# Substitutions in an antibody Fv against a transporter-associated domain

Target, a transporter-associated domain-containing protein from Alphaproteobacteria: MARPLFAICPAVAAVKRDDGSYLISGWMPAAEFADLLKVPLPPSRQYQTMAGFLLQQFGAIPNVGDRIDAHGWRFEILDLDGRRIDKVLATPAPEPG

Starting Fv: VH: QVQLQQSGAELVRPGTSVKMSCKAAGYNFNRYIHGWIKQRPGHGLEWIGDILAEANFFNYNEKFKVKATLTADTSSVTAYMQLSSLTSEDSAIYYCTRRERPTFAYWGQGTLVTVSA VL: DIVMTQSPSSLAMSVGQKVTLSCKSSQSLSYGGDNNNYLAWYQQKPGQSPKMLVYFNTKLYSGVPDRFIGSGSGTDFTLTISSVQAEDLADYFCQQSLSDRYTFGAGTKLELK

The two are predicted to dock like this:
């Protein structure tokens, strides 16, 4: 019995919020979030997703609630799935004081 | 309290391989990215690559992608680097590092590799 | 690759003198929205492994004396040692982390007269 092609639930990689922030899934492809957020990424990178990018930025598997500022954005870890970064909040980085 | 203890100096012949180790202490090894850096007189410091085996994370400098293989053993809390097809240009001190965001904050004492006929 | 160029290659100074070390990058190390410069400085004393001094250009790593001052922006950076001490005899390296293919300058050797 063939499965209907539309039975796959739509997965939203990023959701823009009213305050200009984004809720981003860890699986979002690197090229896509880089274009969305205007983050410069090297062309020969070995990570493929938002999760991989953030592991490199943190230098470690982060805890929920950890934050890092990079490339004009503040990234906050909202959820982990095991040791994998699952959900991330990206907000424009605060101005330096 | 963070300690990175590297294996001893190696004297090896061209065309062979060498595997060096970096044993961690004082922190949760499995949560942190560990990296490797080459230092050769007159050539400064060259980043080789990073590993977090628990997260299946590998980031290699393209220049070293064939030369170096990074692994880790979570049960012995040790990072490893193997260098293959050794030449005299591989004679260097090799450092293991643990990142502290966003830089290379912690360094082992270095492993001297001398490639000699 | 982002090329990091340090000058001078070596420098001899007396204790108490002000030292300024230069590091230039082949492209800007700043991204406009956060105003950070993705530049670090390391000190390597003879026979020792490198130690971080400064990150994000201006932020002092824990335990580093405040005589070490990172400044500059964009492509032009300096490390200033406001009053050189005997213990500052070392090589100094800059390093960029804007790209995940990290690169270092060739270093500046600081010698005492």

The site centred on a target helix carrying G52, L55, Q56, Q57 and F58, followed by a loop from G59 to N63. Around these lay the loop from P42 to Y47, a strand from R67 to A70 leading into H71 and G72, and loop residues K38, R83 and P96.

Binder residues are marked HC (heavy chain) or LC (light chain), and unmarked residues belong to the target. Numbering is sequential along each chain. All structures and outcomes here were predicted by a model, and none was measured. Each design was built on and compared with the working design, the best one up to that point.

(1) The first design combined HC R31→I / HC R99→L. In CDR-H1, HC R31 had hydrogen-bonded to N63 and the I61 backbone, while HC R99 in CDR-H3 had bonded to the Q56 backbone. The predicted effect was negative. The isoleucine kept only the main-chain bond with I61, and the leucine scarcely reached Q56 and G59. Lost side-chain hydrogen bonds were the likely cost, though neither substitution was tested alone.

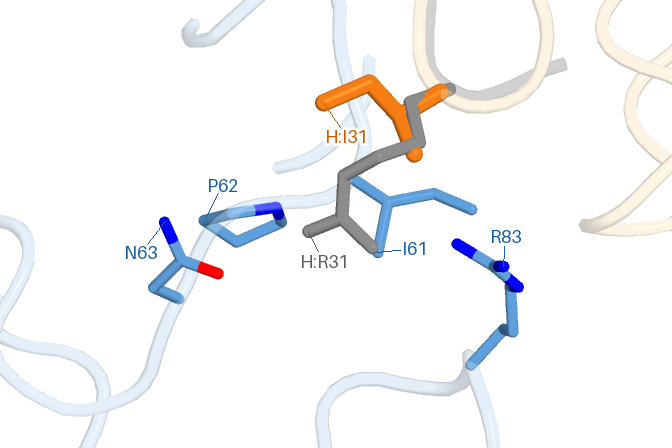
HC R31→I beside I61, N63 and R83, with the old side chain gray, the new one orange and target residues blue. These views use one predicted model apiece and draw its polar contacts as dashes; the text counts only contacts that most of the models share.

(2) LC D100→P replaced a CDR-L3 aspartate that lay against P42, Y47 and Q56. This had a negative predicted effect. Proline touched R45 and Q56, but its ring offered neither charge nor hydrogen bonding, which probably suited this largely polar patch less well.

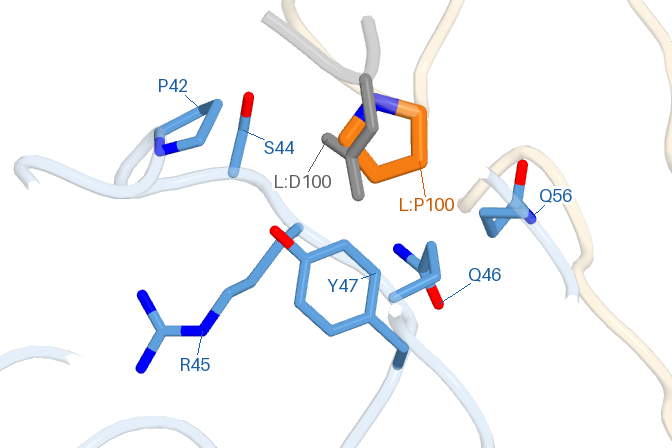
LC D100→P among P42, R45, Y47 and Q56.

(3) HC R31→F put an aromatic ring in place of the arginine that bonded to I61 and N63. The predicted effect was negative. Only the main-chain bond to I61 survived at this position. Removing a positive charge near R83 apparently did not repay the lost side-chain contacts.

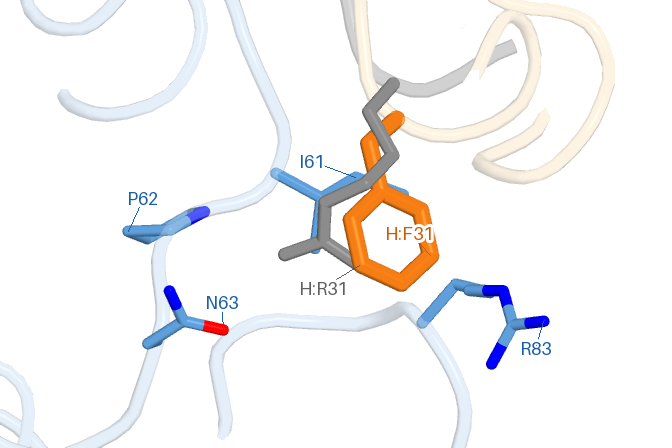
HC R31→F beside I61, N63 and R83.

(4) LC Y31→S shortened a CDR-L1 residue that had bonded to the K38 backbone and rested on P40 and H71. The predicted effect was positive, and this became the working design. Serine touched and hydrogen-bonded to H71, and HC R101 gained a bond to the D69 backbone. The small polar side chain may have let the binder settle better against the strand.

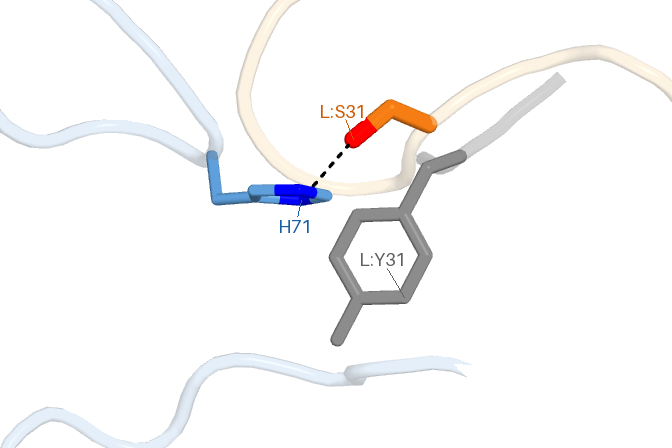
LC Y31→S at H71, with the earlier binder superimposed on the new pose.

(5) HC E54→Q / LC G33→Y altered a CDR-H2 glutamate salt-bridged to R83 and a glycine whose main chain bonded to that of G72. The pair had a strongly negative predicted effect. Glutamine still hydrogen-bonded to R83 but lacked the charge pairing, and tyrosine lay against K38 without the G72 bond. Either loss, or both, could have been responsible.

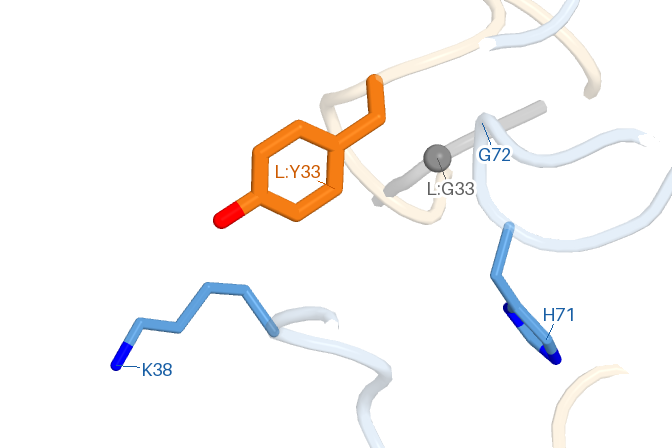
LC G33→Y near K38, H71 and G72.

(6) HC I33→G removed a side chain that had rested on L55 and G59. The predicted effect was negative. The main-chain bond to G59 persisted, and other binder residues gained contacts, but these seemingly did not replace the isoleucine's hydrophobic packing. Glycine may also have loosened the loop.

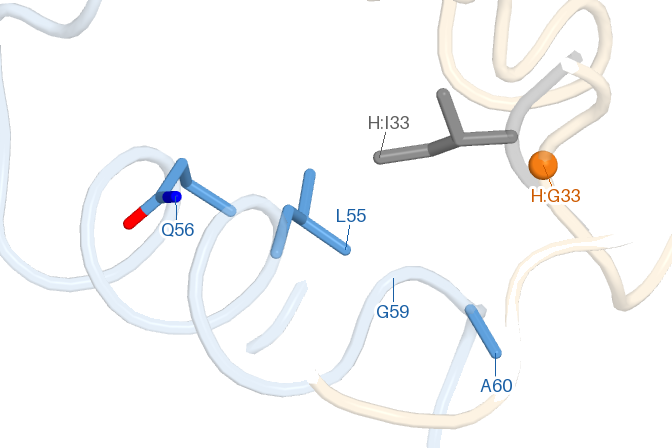
HC I33→G facing L55, Q56 and G59.

(7) HC R31→Y returned to the arginine, whose bonds now reached N63 and the backbones of I61 and P62. Again the predicted effect was negative. Tyrosine preserved the packing and main-chain bond with I61, but the side-chain bonds disappeared, as did the salt bridge from HC E54 to R83. Together with isoleucine and phenylalanine, it suggested that this target loop favored a long, flexible hydrogen-bond donor.

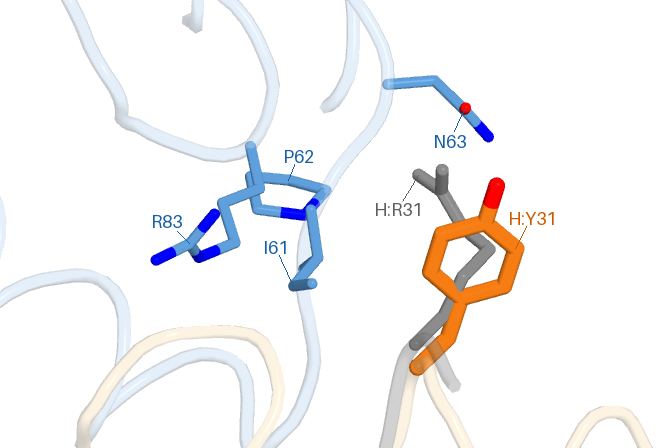
HC R31→Y beside I61, P62, N63 and R83.

(8) HC A55→V enlarged a CDR-H2 residue in contact with I61. The predicted effect was neutral, so alanine was retained. Valine reached R83 as well as I61, but nonpolar contact with a flexible, charged side chain presumably added little.

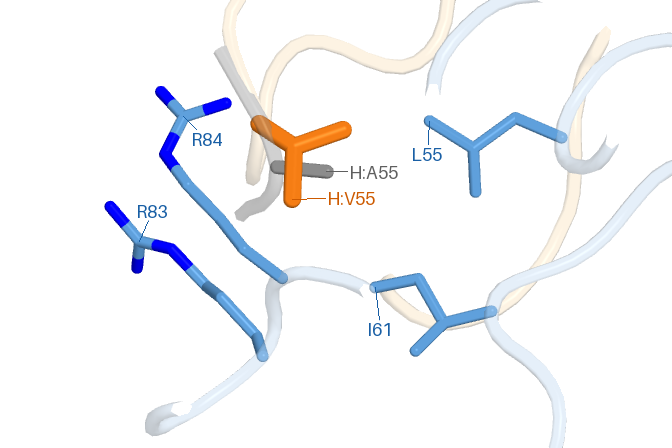
HC A55→V near I61 and R83.

(9) HC F57→W enlarged the CDR-H2 ring that sat on L55 in the helix. A negative predicted effect followed. Tryptophan touched both L55 and Q56, so the contacts did not explain the result. The bulkier ring may have been harder to accommodate.

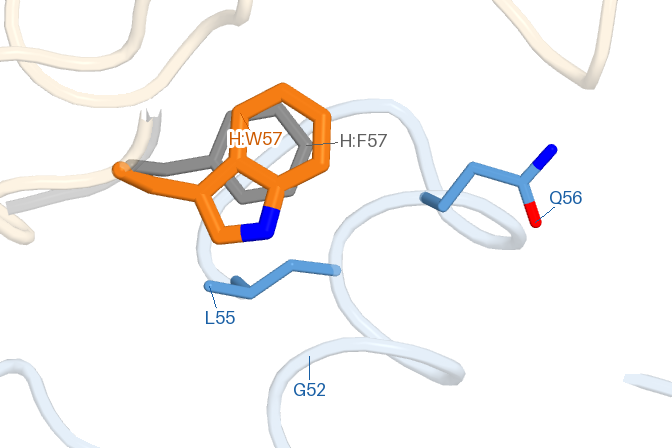
HC F57→W against G52, L55 and Q56.

(10) LC D100→N neutralized the aspartate, which at this stage touched R45, Q46 and Q56 and bonded to the Q46 backbone. The predicted effect was strongly negative. Asparagine kept only the Q56 contact, and HC R101 lost its bond to D69. Because the two side chains are nearly the same size, the carboxylate probably mattered, as a hydrogen-bond acceptor or as a negative charge near R45.

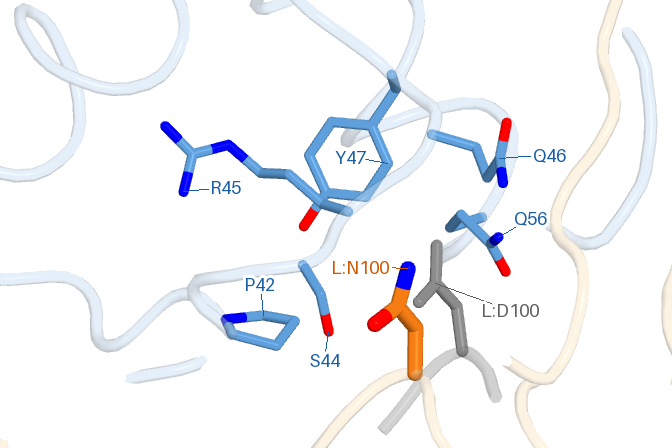
LC D100→N among R45, Q46 and Q56.

(11) HC Y32→H / LC D100→S changed a tyrosine resting on A60 along with the same aspartate at R45, Q46 and Q56. Together they gave a strongly negative predicted effect. Histidine still met A60, while serine touched Y47 and Q56 without bonding to Q46. The earlier substitutions of LC D100 made the missing carboxylate a plausible cause, although histidine may have contributed.

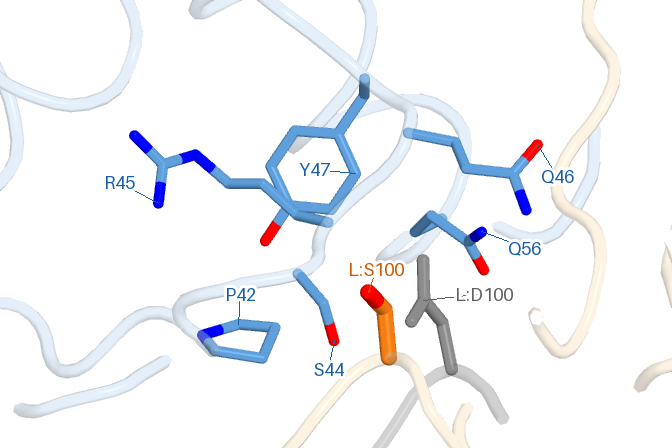
LC D100→S among R45, Q46, Y47 and Q56.

(12) HC N59→D placed a charge on a CDR-H2 residue that had simply touched Q46. With a positive predicted effect, the substitution joined LC S31 in the working design. Aspartate hydrogen-bonded to Q56 and the Q46 backbone, while HC F57 gained contact with G52 and HC Y60 with Q46. The carboxylate appeared to bridge the target's loop and helix by accepting a bond from each.

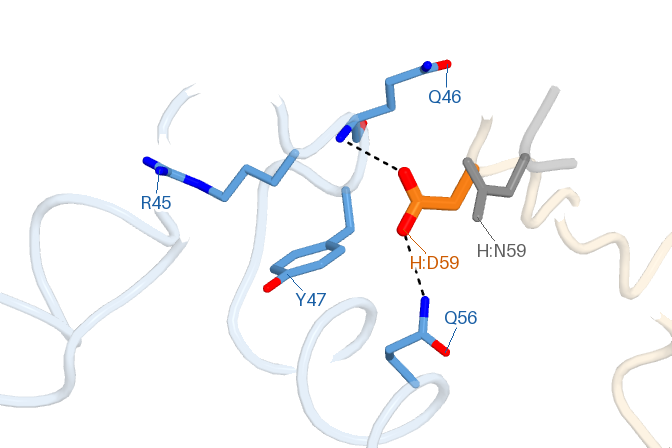
HC N59→D near Q46, Y47 and Q56.

(13) HC F57→W / HC R101→S replaced the ring covering G52, L55 and Q56 and a CDR-H3 arginine that touched I68 and bonded to the Q57 and D69 backbones. The predicted effect was negative. Tryptophan added a bond to the G52 backbone. Serine kept the Q57 bond and met F58, but no longer reached I68 or D69. Since tryptophan had already been unfavorable alone, the cost of shortening the arginine remained uncertain.

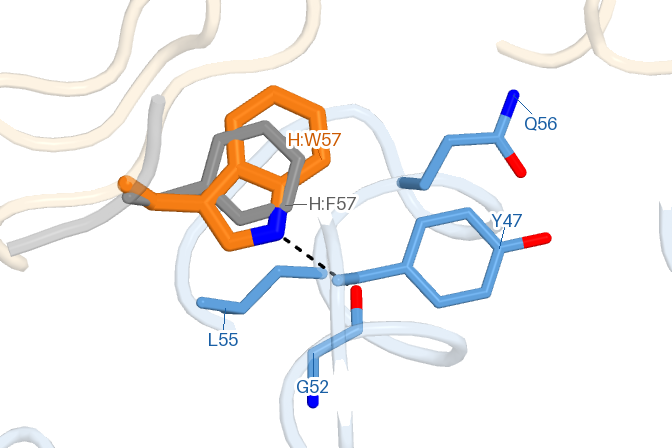
HC F57→W with Y47, G52, L55 and Q56.

(14) HC F57→I exchanged that same ring on G52, L55 and Q56 for a branched aliphatic side chain. Here the predicted effect was strongly negative. Isoleucine reached only L55, and both HC D59 and HC Y60 lost hydrogen bonds to Q46. Phenylalanine's flat shape and moderate size probably fitted the helix while keeping its neighbors in position.

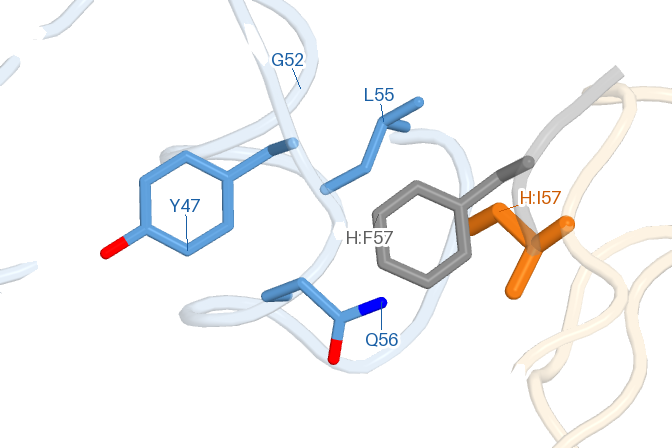
HC F57→I against G52, L55 and Q56.

(15) LC N35→R lengthened a CDR-L1 residue that had hydrogen-bonded to E95. Its predicted effect was negligible, and the working design kept asparagine. Arginine lay against P96 and formed no salt bridge with E95, apparently trading one peripheral contact for another of similar value.

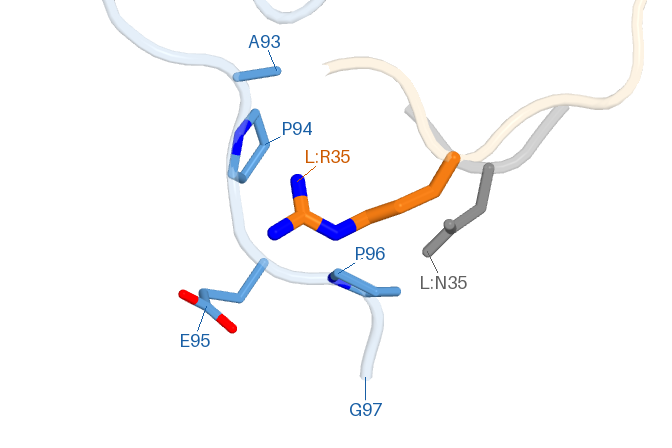
LC N35→R near E95 and P96.

(16) HC P102→T / LC G32→R changed two residues that had made no consistent contact with the target. The predicted effect was positive, and both were carried forward. Threonine rested on Q57, and the arginine's main chain bonded to that of G72. HC R101 also gained a bond to the R67 backbone, and LC Y102 packed against Q56. A better seating of the loops may explain the gain, which could not be assigned to either substitution.

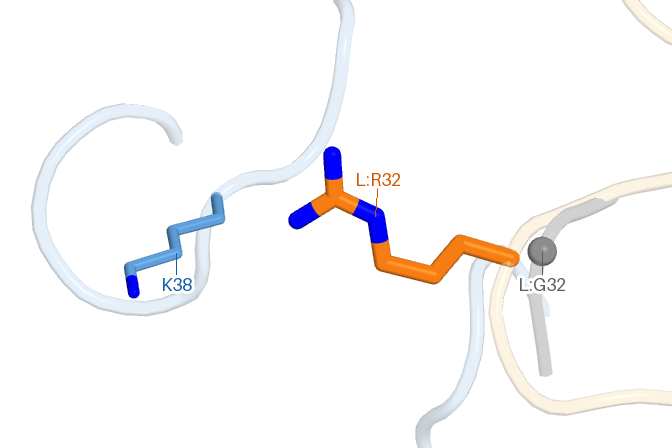
LC G32→R shown with K38.

(17) HC Y32→S removed the ring that lay on A60. The predicted effect was neutral, and tyrosine stayed. Serine only grazed G59 and A60, while HC I33 gained contact with L55 and HC R99 with G59. Either those contacts compensated or the ring had contributed little.

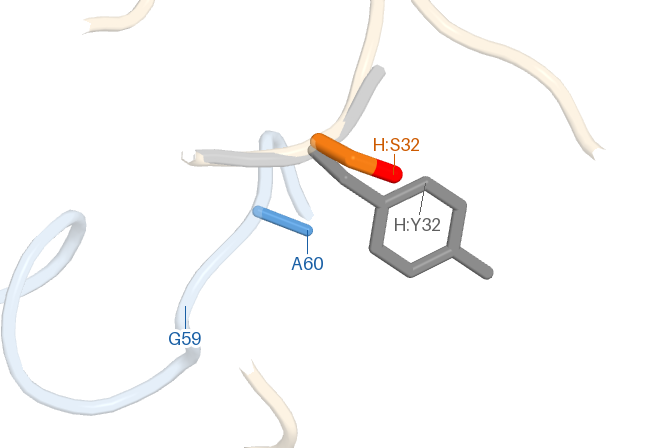
HC Y32→S beside G59 and A60.

The best design overall was design 16, which carried HC N59→D / HC P102→T / LC Y31→S / LC G32→R. Relative to the start, their combined predicted effect was strongly positive, and the interface was modelled with confidence.

Final Fv: VH: QVQLQQSGAELVRPGTSVKMSCKAAGYNFNRYIHGWIKQRPGHGLEWIGDILAEANFFDYNEKFKVKATLTADTSSVTAYMQLSSLTSEDSAIYYCTRRERTTFAYWGQGTLVTVSA VL: DIVMTQSPSSLAMSVGQKVTLSCKSSQSLSSRGDNNNYLAWYQQKPGQSPKMLVYFNTKLYSGVPDRFIGSGSGTDFTLTISSVQAEDLADYFCQQSLSDRYTFGAGTKLELK

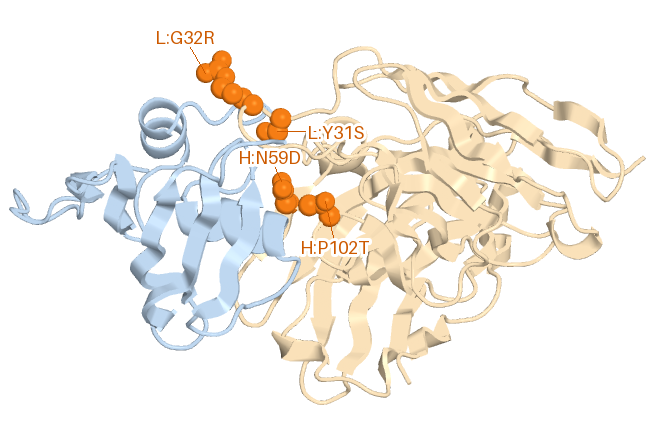
The final complex, with the target pale blue, the binder pale orange and side chains that differ from the start as orange spheres.

The predictions favored a binder that combined hydrogen bonds to the target's exposed backbone with closely fitted packing on its helix. Around Q46, Y47 and Q56, they preferred aspartate at both HC 59 and LC 100. On the helix they preferred phenylalanine at HC 57, with HC I33 packing at the adjoining G59. The I61 loop was best served by the long donor side chain of HC R31, and H71 by the small polar LC S31. Support for HC T102 with LC R32, for LC G33, for the HC E54 salt bridge to R83 and for the backbone bonds made by HC R99 and HC R101 came only from paired substitutions.

The predictions argued against replacing HC R31 with hydrophobic or aromatic residues, removing the LC D100 carboxylate, stripping the HC I33 side chain, or making HC F57 larger or aliphatic. HC 32, HC 55 and LC 35 each tolerated a single substitution without benefit, and an added contact did not by itself make a better design.